# Fitting a minibinder to a PTS EIIA domain

The surface this binder covers combines helices, loops and strands, with hydrophobic side chains lying among arginines and histidines. It belongs to a PTS EIIA type-2 domain-containing protein from a Lentisphaerota bacterium. All structures and binding effects here are computed, not measured.

Target sequence: MDACRVLTERCLVRFDPAGDDLYAVIETLADAAVATGLLPQAGRDEAVQAVLKREQSGSTVMPDGIAFPHGRTGVVSQLAAVLGVFRHGHGTAEPASGSPVWLVALIFVPIDAAGNGHIHFLARLSQRLIKPDVLACLRAATREEEVLAALCA

Starting binder: GEEEEEEEEEEEEEEELERELQYIMNLEFDAYLKKRKGEDDPETDERIFQALQFMVVDIGIEGDDPIEVFDELVDILFEDV

Predicted complex (target, then binder):
């Protein structure tokens, strides 16, 4: 599976999404997915609950301030992602130590995901996110296409 | 009971898999440290370690063939290093 194809076809970016903690941010990002058609309205609550349940069983917030909240749900038939970028490095719950959360990658995974497509997407995303020049681009980005181009190269 | 035994067996298998992936993750990180070219970059090293740790926590528990999948994902993570 091509991570750039997912980023260009099945991904949204939102800057400074509203929310006082990660759970609220996840709901805000899910609502953005509904508004653009990435996530059906009728299944929004089910998809969000799958993500929240997964986050509650073991937080995906990393010490470097990047979180990967994700969940398997029958609501989507293809992987869909919503990226929340906080230009001031805060707005969600933090781990006990480390940087404030500045990037949230919300990912909805189809229940019948053949093979390891979501895992490949996460690995490709992580491979980009260890590069200092990519991080600098993401922190300076003001437009969705800048974020997607930085992750897609 | 038999239900309790099945749940305990599944928990033991999951714990053992996580230990195996953690062991492999540590080996791959040590290999990265020995092979990387250029000067030391502690910030990049830390990001790589955290990415490997994330894959162990989330991927190793949920994959169909977790060890084979993990090896593939490590190859992806290090392809430009």
């Amino acid at each position: 599976m091509d991570a750039c194809r997912v980023l260009t076809e099945r991904c949204l970016v939102r800057f400074d999404p509203a929310g006082d903690d990660l759970y609220a941010v996840i709901e805000t990002l899910a609502d953005a997915a509904v508004a653009t058609g990435l996530l059906p309205q009728a299944g929004r609550d089910e998809a969000v609950q799958a993500v929240l349940k997964r986050e509650q069983s073991g937080s995906t917030v990393m010490p470097d301030g990047i979180a990967f909240p994700h969940g398997r749900t029958g609501v989507v038939s293809q992987l869909a992602a919503v990226l929340g970028v906080f230009r001031h490095g805060h707005g969600t719950a933090e781990p006990a130590s480390g940087s404030p959360v500045w990037l949230v990658a919300l990912i909805f995974v189809p229940i019948d995901a053949a093979g390891n497509g979501h895992i490949h997407f996460l690995a490709r995303l992580s491979q980009r996110l260890i590069k200092p020049d990519v991080l600098a681009c993401l922190r300076a980005a003001t437009r969705e296409e800048e974020v997607l181009a930085a992750l897609c190269a | 009971g038999e239900e309790e035994e099945e749940e305990e067996e599944e928990e033991e298998e999951e714990e053992e898999l996580e230990r195996e992936l953690q062991y492999i993750m540590n080996l791959e990180f040590d290999a990265y440290l020995k092979k990387r070219k250029g000067e030391d970059d502690p910030e990049t090293d830390e990001r790589i370690f955290q990415a490997l740790q994330f894959m162990v926590v989330d991927i190793g528990i949920e994959g169909d063939d977790p060890i084979e999948v993990f090896d593939e994902l490590v190859d992806i993570l290090f392809e430009d290093v």

The 81-residue binder docks mainly through helices 2 and 3. Each mutant is made from, and compared with, the best design so far.

## Around the target's histidines

Is L73R+I76F+D80V predicted to enhance binding?

Result: No, it reduces predicted binding, and the starting design stays. Binder Leu73 and Ile76 originally rest against the target helix around His120 and Ala123, while binder Asp80 hydrogen-bonds to target Gln127. The mutant cannot be placed reliably; added charge and bulk may disturb this packing.

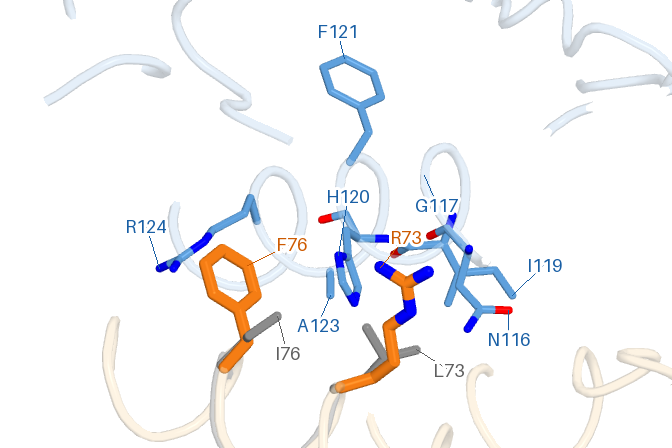
I76F and L73R overlaid on the earlier pose near target Ile119, His120 and Ala123, with old side chains gray, new ones orange and target residues blue. Each close-up shows one of several predicted models, with close polar atoms joined by dashes; some don't hold up in repeat predictions, and the text doesn't count them.

Does G1S+D58E improve modelled binding, or is it a liability?

Result: It improves modelled binding and is kept. Binder position 1 makes no lasting contact either way. On helix 2, Glu58 retains the salt bridge to target Arg54 and adds a hydrogen bond to target His70, plausibly through its longer reach. Binder Ile61 also settles against target Arg54.

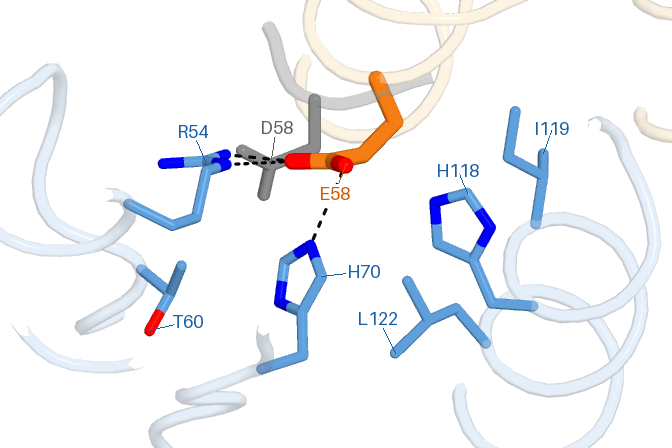
D58E beside target Arg54 and His70.

At a best estimate, does E58K+E72K strengthen, weaken or preserve binding?

Result: Weakens it greatly, by this estimate, so it is dropped. Binder Glu58 pairs with target Arg54, and binder Glu72 hydrogen-bonds to target His120. No dependable pose emerges with the lysines, which this basic surface probably repels.

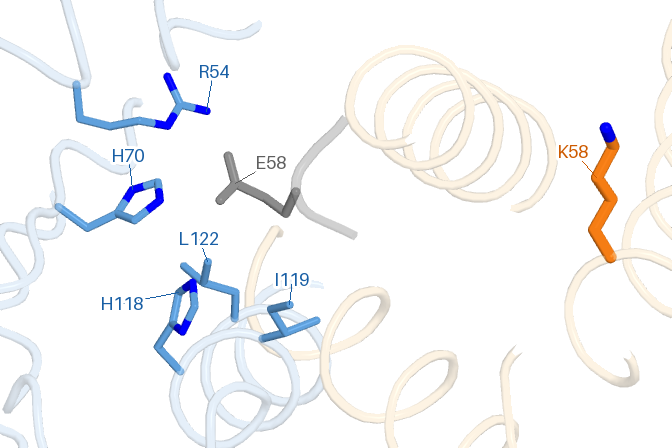
E58K overlaid on the earlier pose near target Arg54 and His70.

How does M55L+G60V+D64Y bind compared with the best design so far?

Result: It is predicted to bind more tightly and carries forward. In the binder's loop, Asp64 had a backbone hydrogen bond with target Asn116. Tyr64 hydrogen-bonds to target Arg72 and His118 and lies against target Asn116, His118 and Ile119. Binder Leu55 still meets target Ala123, and binder Val60 makes no steady contact. Binder Glu58 gains a hydrogen bond to target His118, while binder Val69 leaves target Asn116. Tyrosine's ring and hydroxyl may help, but no swap is isolated.

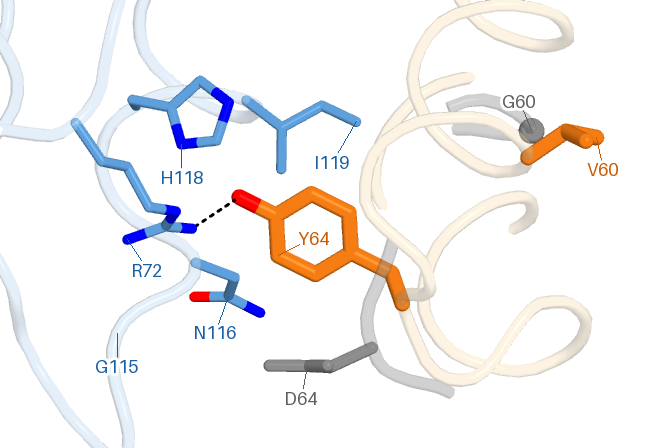
D64Y and G60V near target Arg72, Asn116 and His118, with the old binder overlaid on the new pose.

## The hydrophobic face opposite helix 2

Would the binder bind better or worse after R47Q+F54H?

Result: Far worse, by prediction, so neither swap stays. Binder Arg47 lies along target Ile130 and Leu135, and binder Phe54 nestles among target Thr60, Met62, Phe68 and Leu122. The mutant's placement is uncertain, but a polar histidine seems ill suited to that largely oily patch.

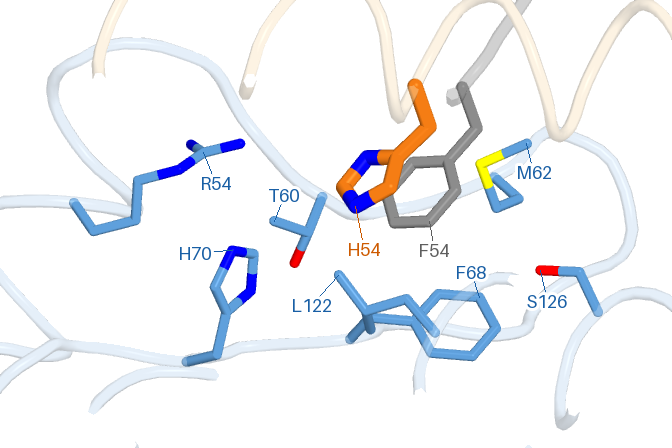
F54H among target Met62, Phe68 and Leu122.

Is R47W+L55F+I76V expected to enhance binding?

Result: No, predicted binding falls sharply, and the mutant is discarded. The original residues cover target Ile130, Leu135 and the helix around Ala123. Two larger rings may crowd the interface while valine leaves a gap, though no trustworthy pose confirms this.

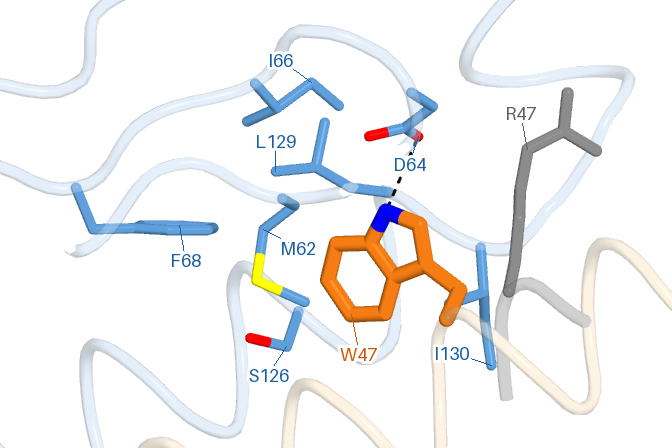
R47W near target Leu129 and Ile130.

## The polar patch and helix 3

Does I61L+E62D+I76E improve binding, or is it a liability?

Result: It is a large predicted liability and is set aside. Binder Ile61 touches target Arg54, binder Glu62 forms salt bridges with target Arg54 and Arg72, and binder Ile76 covers target His120, Ala123 and Arg124. The mutant has no clear pose; putting a charge in place of Ile76 may be costly.

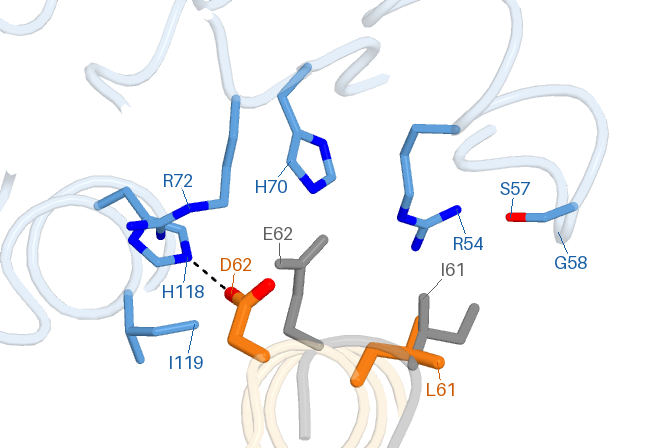
E62D and I61L near target Arg54, Arg72 and His118.

Is E58D+L77V estimated to strengthen, weaken or preserve binding?

Result: Weakens it greatly, by this estimate, so it is not kept. Binder Asp58 holds the same polar partners as glutamate but loses target Leu122. Binder Leu77 sat against target Ser126 and Gln127, whereas valine only grazes the latter. Binder Arg47 also loses target Leu135. Reduced packing may explain the drop.

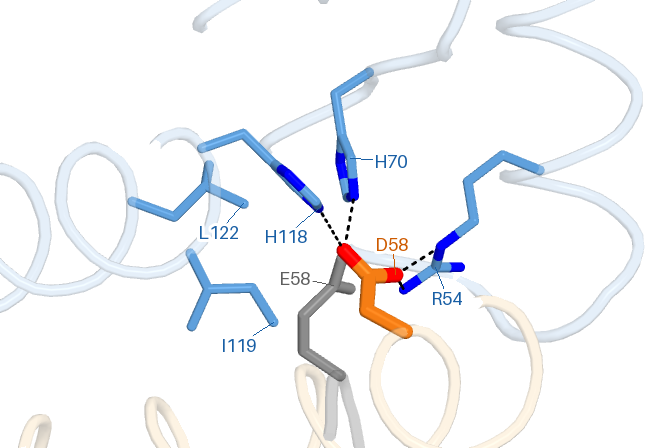
E58D near target Arg54, His70 and Leu122.

How does Q50M+E58V+L77N compare with the best design so far?

Result: It is predicted to bind far more weakly and is dropped. Binder Gln50 had touched target Pro63. Valine cannot reproduce the salt bridge and hydrogen bonds of binder Glu58, and asparagine makes a packing position polar. These are plausible costs, although the new contacts are unresolved.

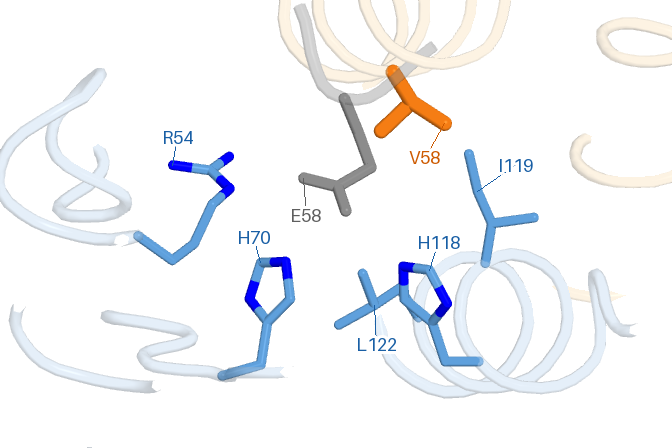
E58V overlaid on the earlier pose near target Arg54, His70 and His118.

Would binding be better or worse after E58N+Y64T+L73K?

Result: Much worse, as modelled, so the best design so far stands. The binder gives up a charge facing target Arg54 and a ring against target His118, and gains a lysine where leucine met target Ile119 and His120. No convincing pose remains, and any of these could contribute.

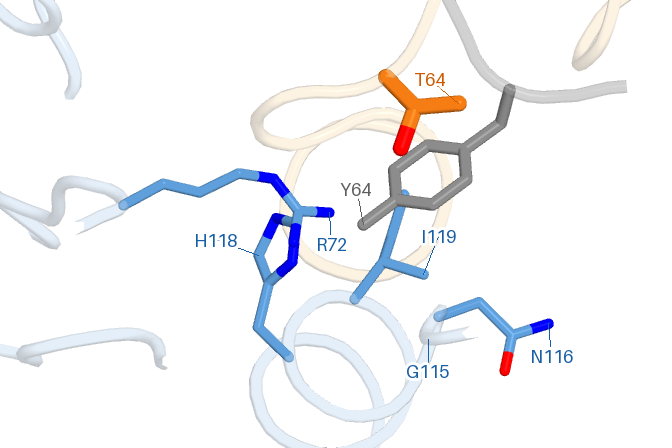
Y64T overlaid on the earlier pose near target Arg72, Asn116 and His118.

Does I61V+E79S+D80N enhance predicted binding?

Result: No, predicted binding is about the same, and the swaps are not adopted. Binder Ser79 trades a salt bridge with target Arg124 for a backbone hydrogen bond with target Gln127. Binder Asn80 loses its predecessor's hydrogen bond to that glutamine, and binder Val61 only brushes target Arg54. These positions seem tolerant.

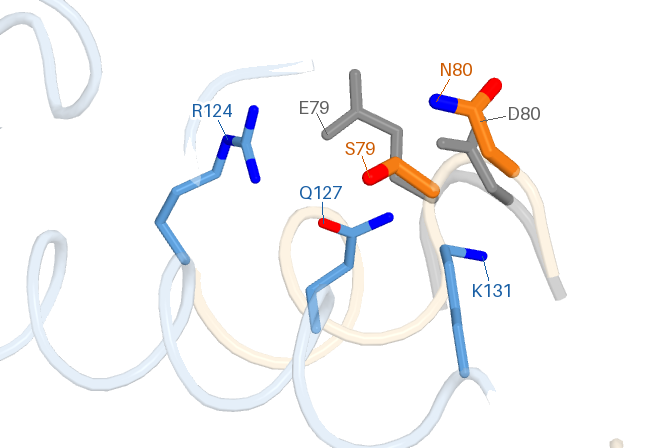
E79S and D80N near target Arg124, Gln127 and Lys131.

Does I61E+E72K improve binding, or is it a liability?

Result: It is a severe liability in the prediction and is rejected. Binder Glu61 scarcely reaches target Arg54 and Ser57, giving up isoleucine's packing without forming a salt bridge. Binder Lys72 loses glutamate's hydrogen bond to target His120. Both losses may matter.

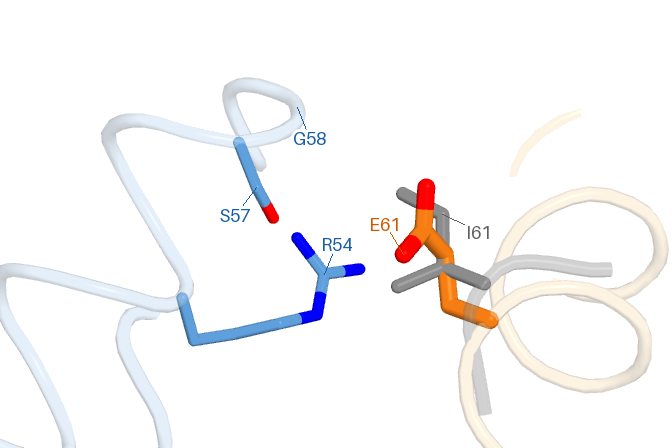
I61E beside target Arg54 and Ser57.

At a best estimate, does E58W+I76H+D80I strengthen, weaken or preserve binding?

Result: Weakens it greatly, by this estimate, and nothing carries forward. The swaps remove the acids facing target Arg54 and Gln127 and replace isoleucine near target Ala123 with a polar ring. Lost pairing and crowding are possible causes, but the mutant's position is uncertain.

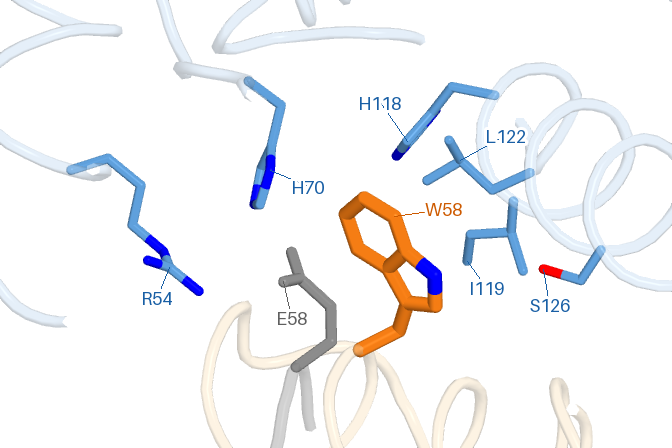
E58W near target Arg54, His70 and Leu122.

## The two ends of helix 2 and their neighbours

How does T44V+E62Q bind compared with the best design so far?

Result: It is predicted to bind more tightly, and both swaps stay. Binder Thr44 only skimmed target Ile130 and Pro132, whereas nonpolar valine sits against the proline. Binder Gln62 gives up two salt bridges but hydrogen-bonds to target Arg72, and binder Val69 regains target Asn116. Better packing may outweigh the lost charge.

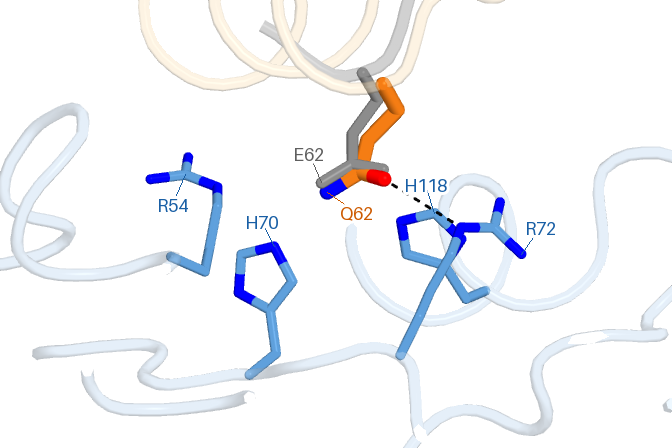
E62Q near target Arg54, Arg72 and His118.

Would the binder bind better or worse after I61L+L77V?

Result: Neither; predicted binding is similar, and the pair is not kept. Binder Leu61 still rests on target Arg54, while binder Val77 retains only glancing contact with target Gln127 and Ile130. Binder Phe54 gains target His70, and binder Glu58 loses its hydrogen bond to target His118. This tolerance suggests that E58D drove the earlier loss with E58D+L77V, though the backgrounds differ.

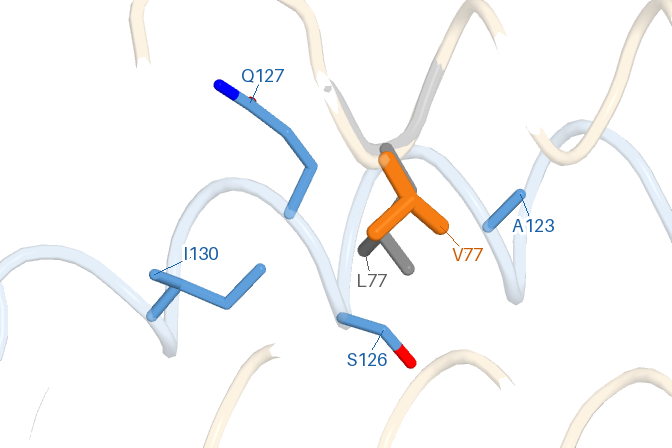
L77V near target Ser126, Gln127 and Ile130.

Is D41E+R47Q predicted to enhance binding?

Result: No, it greatly reduces predicted binding and is dropped. Binder Asp41, in a loop, hardly meets target Pro132. Binder Arg47, however, hydrogen-bonds to the backbone of target Ile130 as well as packing there. No reliable pose emerges, but every mutant replacing this arginine fares poorly, suggesting that its reach and bonding matter.

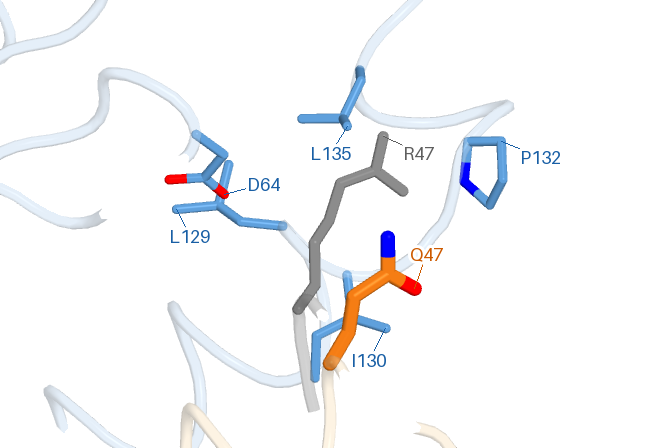
R47Q near target Ile130, Pro132 and Leu135.

Does E2L+Q50N+Q62D+L73T improve binding, or is it a liability?

Result: It improves predicted binding and is kept. Binder Asp62 restores a salt bridge to target Arg72 and hydrogen-bonds to target His118. Binder Thr73 meets target Ala123 instead of Ile119 and His120, binder Asn50 keeps target Pro63, and binder position 2 still makes no steady contact. Binder Ile59 gains target Ile119, and binder Tyr64 gains a backbone hydrogen bond with target Asn116, while binder Glu58 loses contacts with target His118, Ile119 and Leu122. No single swap can take the credit. With Leu61 and Asp62 each tolerated, I76E becomes the likeliest culprit in I61L+E62D+I76E.

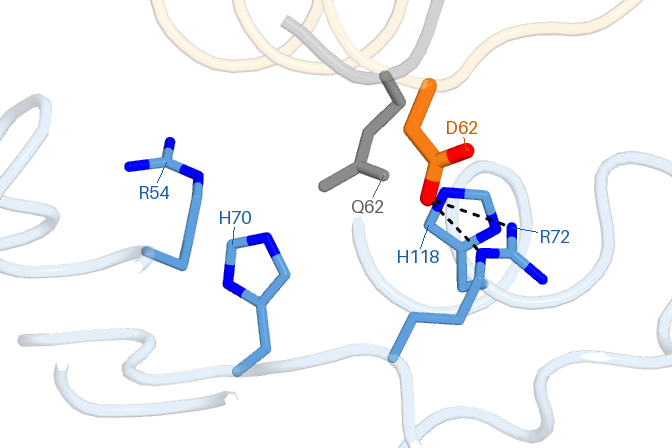
Q62D beside target Arg72 and His118.

## The whole interface

This last mutant is the best overall and is predicted to bind far better than the start. It carries G1S+E2L+T44V+Q50N+M55L+D58E+G60V+E62D+D64Y+L73T.

Final binder: SLEEEEEEEEEEEEEELERELQYIMNLEFDAYLKKRKGEDDPEVDERIFNALQFLVVEIVIDGYDPIEVFDETVDILFEDV

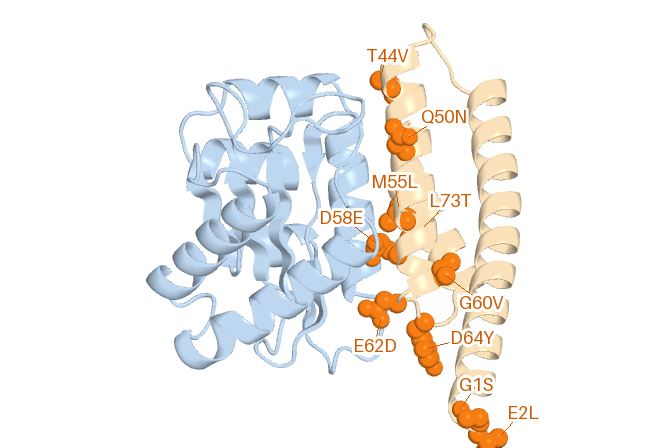
The final complex, with the target pale blue, the binder pale orange and side chains that differ from the start as orange spheres.

Because the swaps came in groups, preferences at single positions are inferences. On binder helix 2, the predictions favor nonpolar Val44, long Arg47 against target Ile130, aromatic Phe54 and aliphatic Leu55 on the hydrophobic face, and Glu58 reaching target Arg54 and His70. In the binder's following loop, they favor Tyr64 and a hydrogen-bond acceptor at position 62, charged or not, facing target Arg72. On helix 3, they favor Glu72 toward target His120, an uncharged residue at 73, and Ile76 over target Ala123.

Binder positions 61, 77, 79 and 80 appear to accept modest changes. The predictions argue against positive charges at binder positions 58, 72 and 73, removing the acid at 58, and replacing the binder's Arg47, Phe54 or Ile76.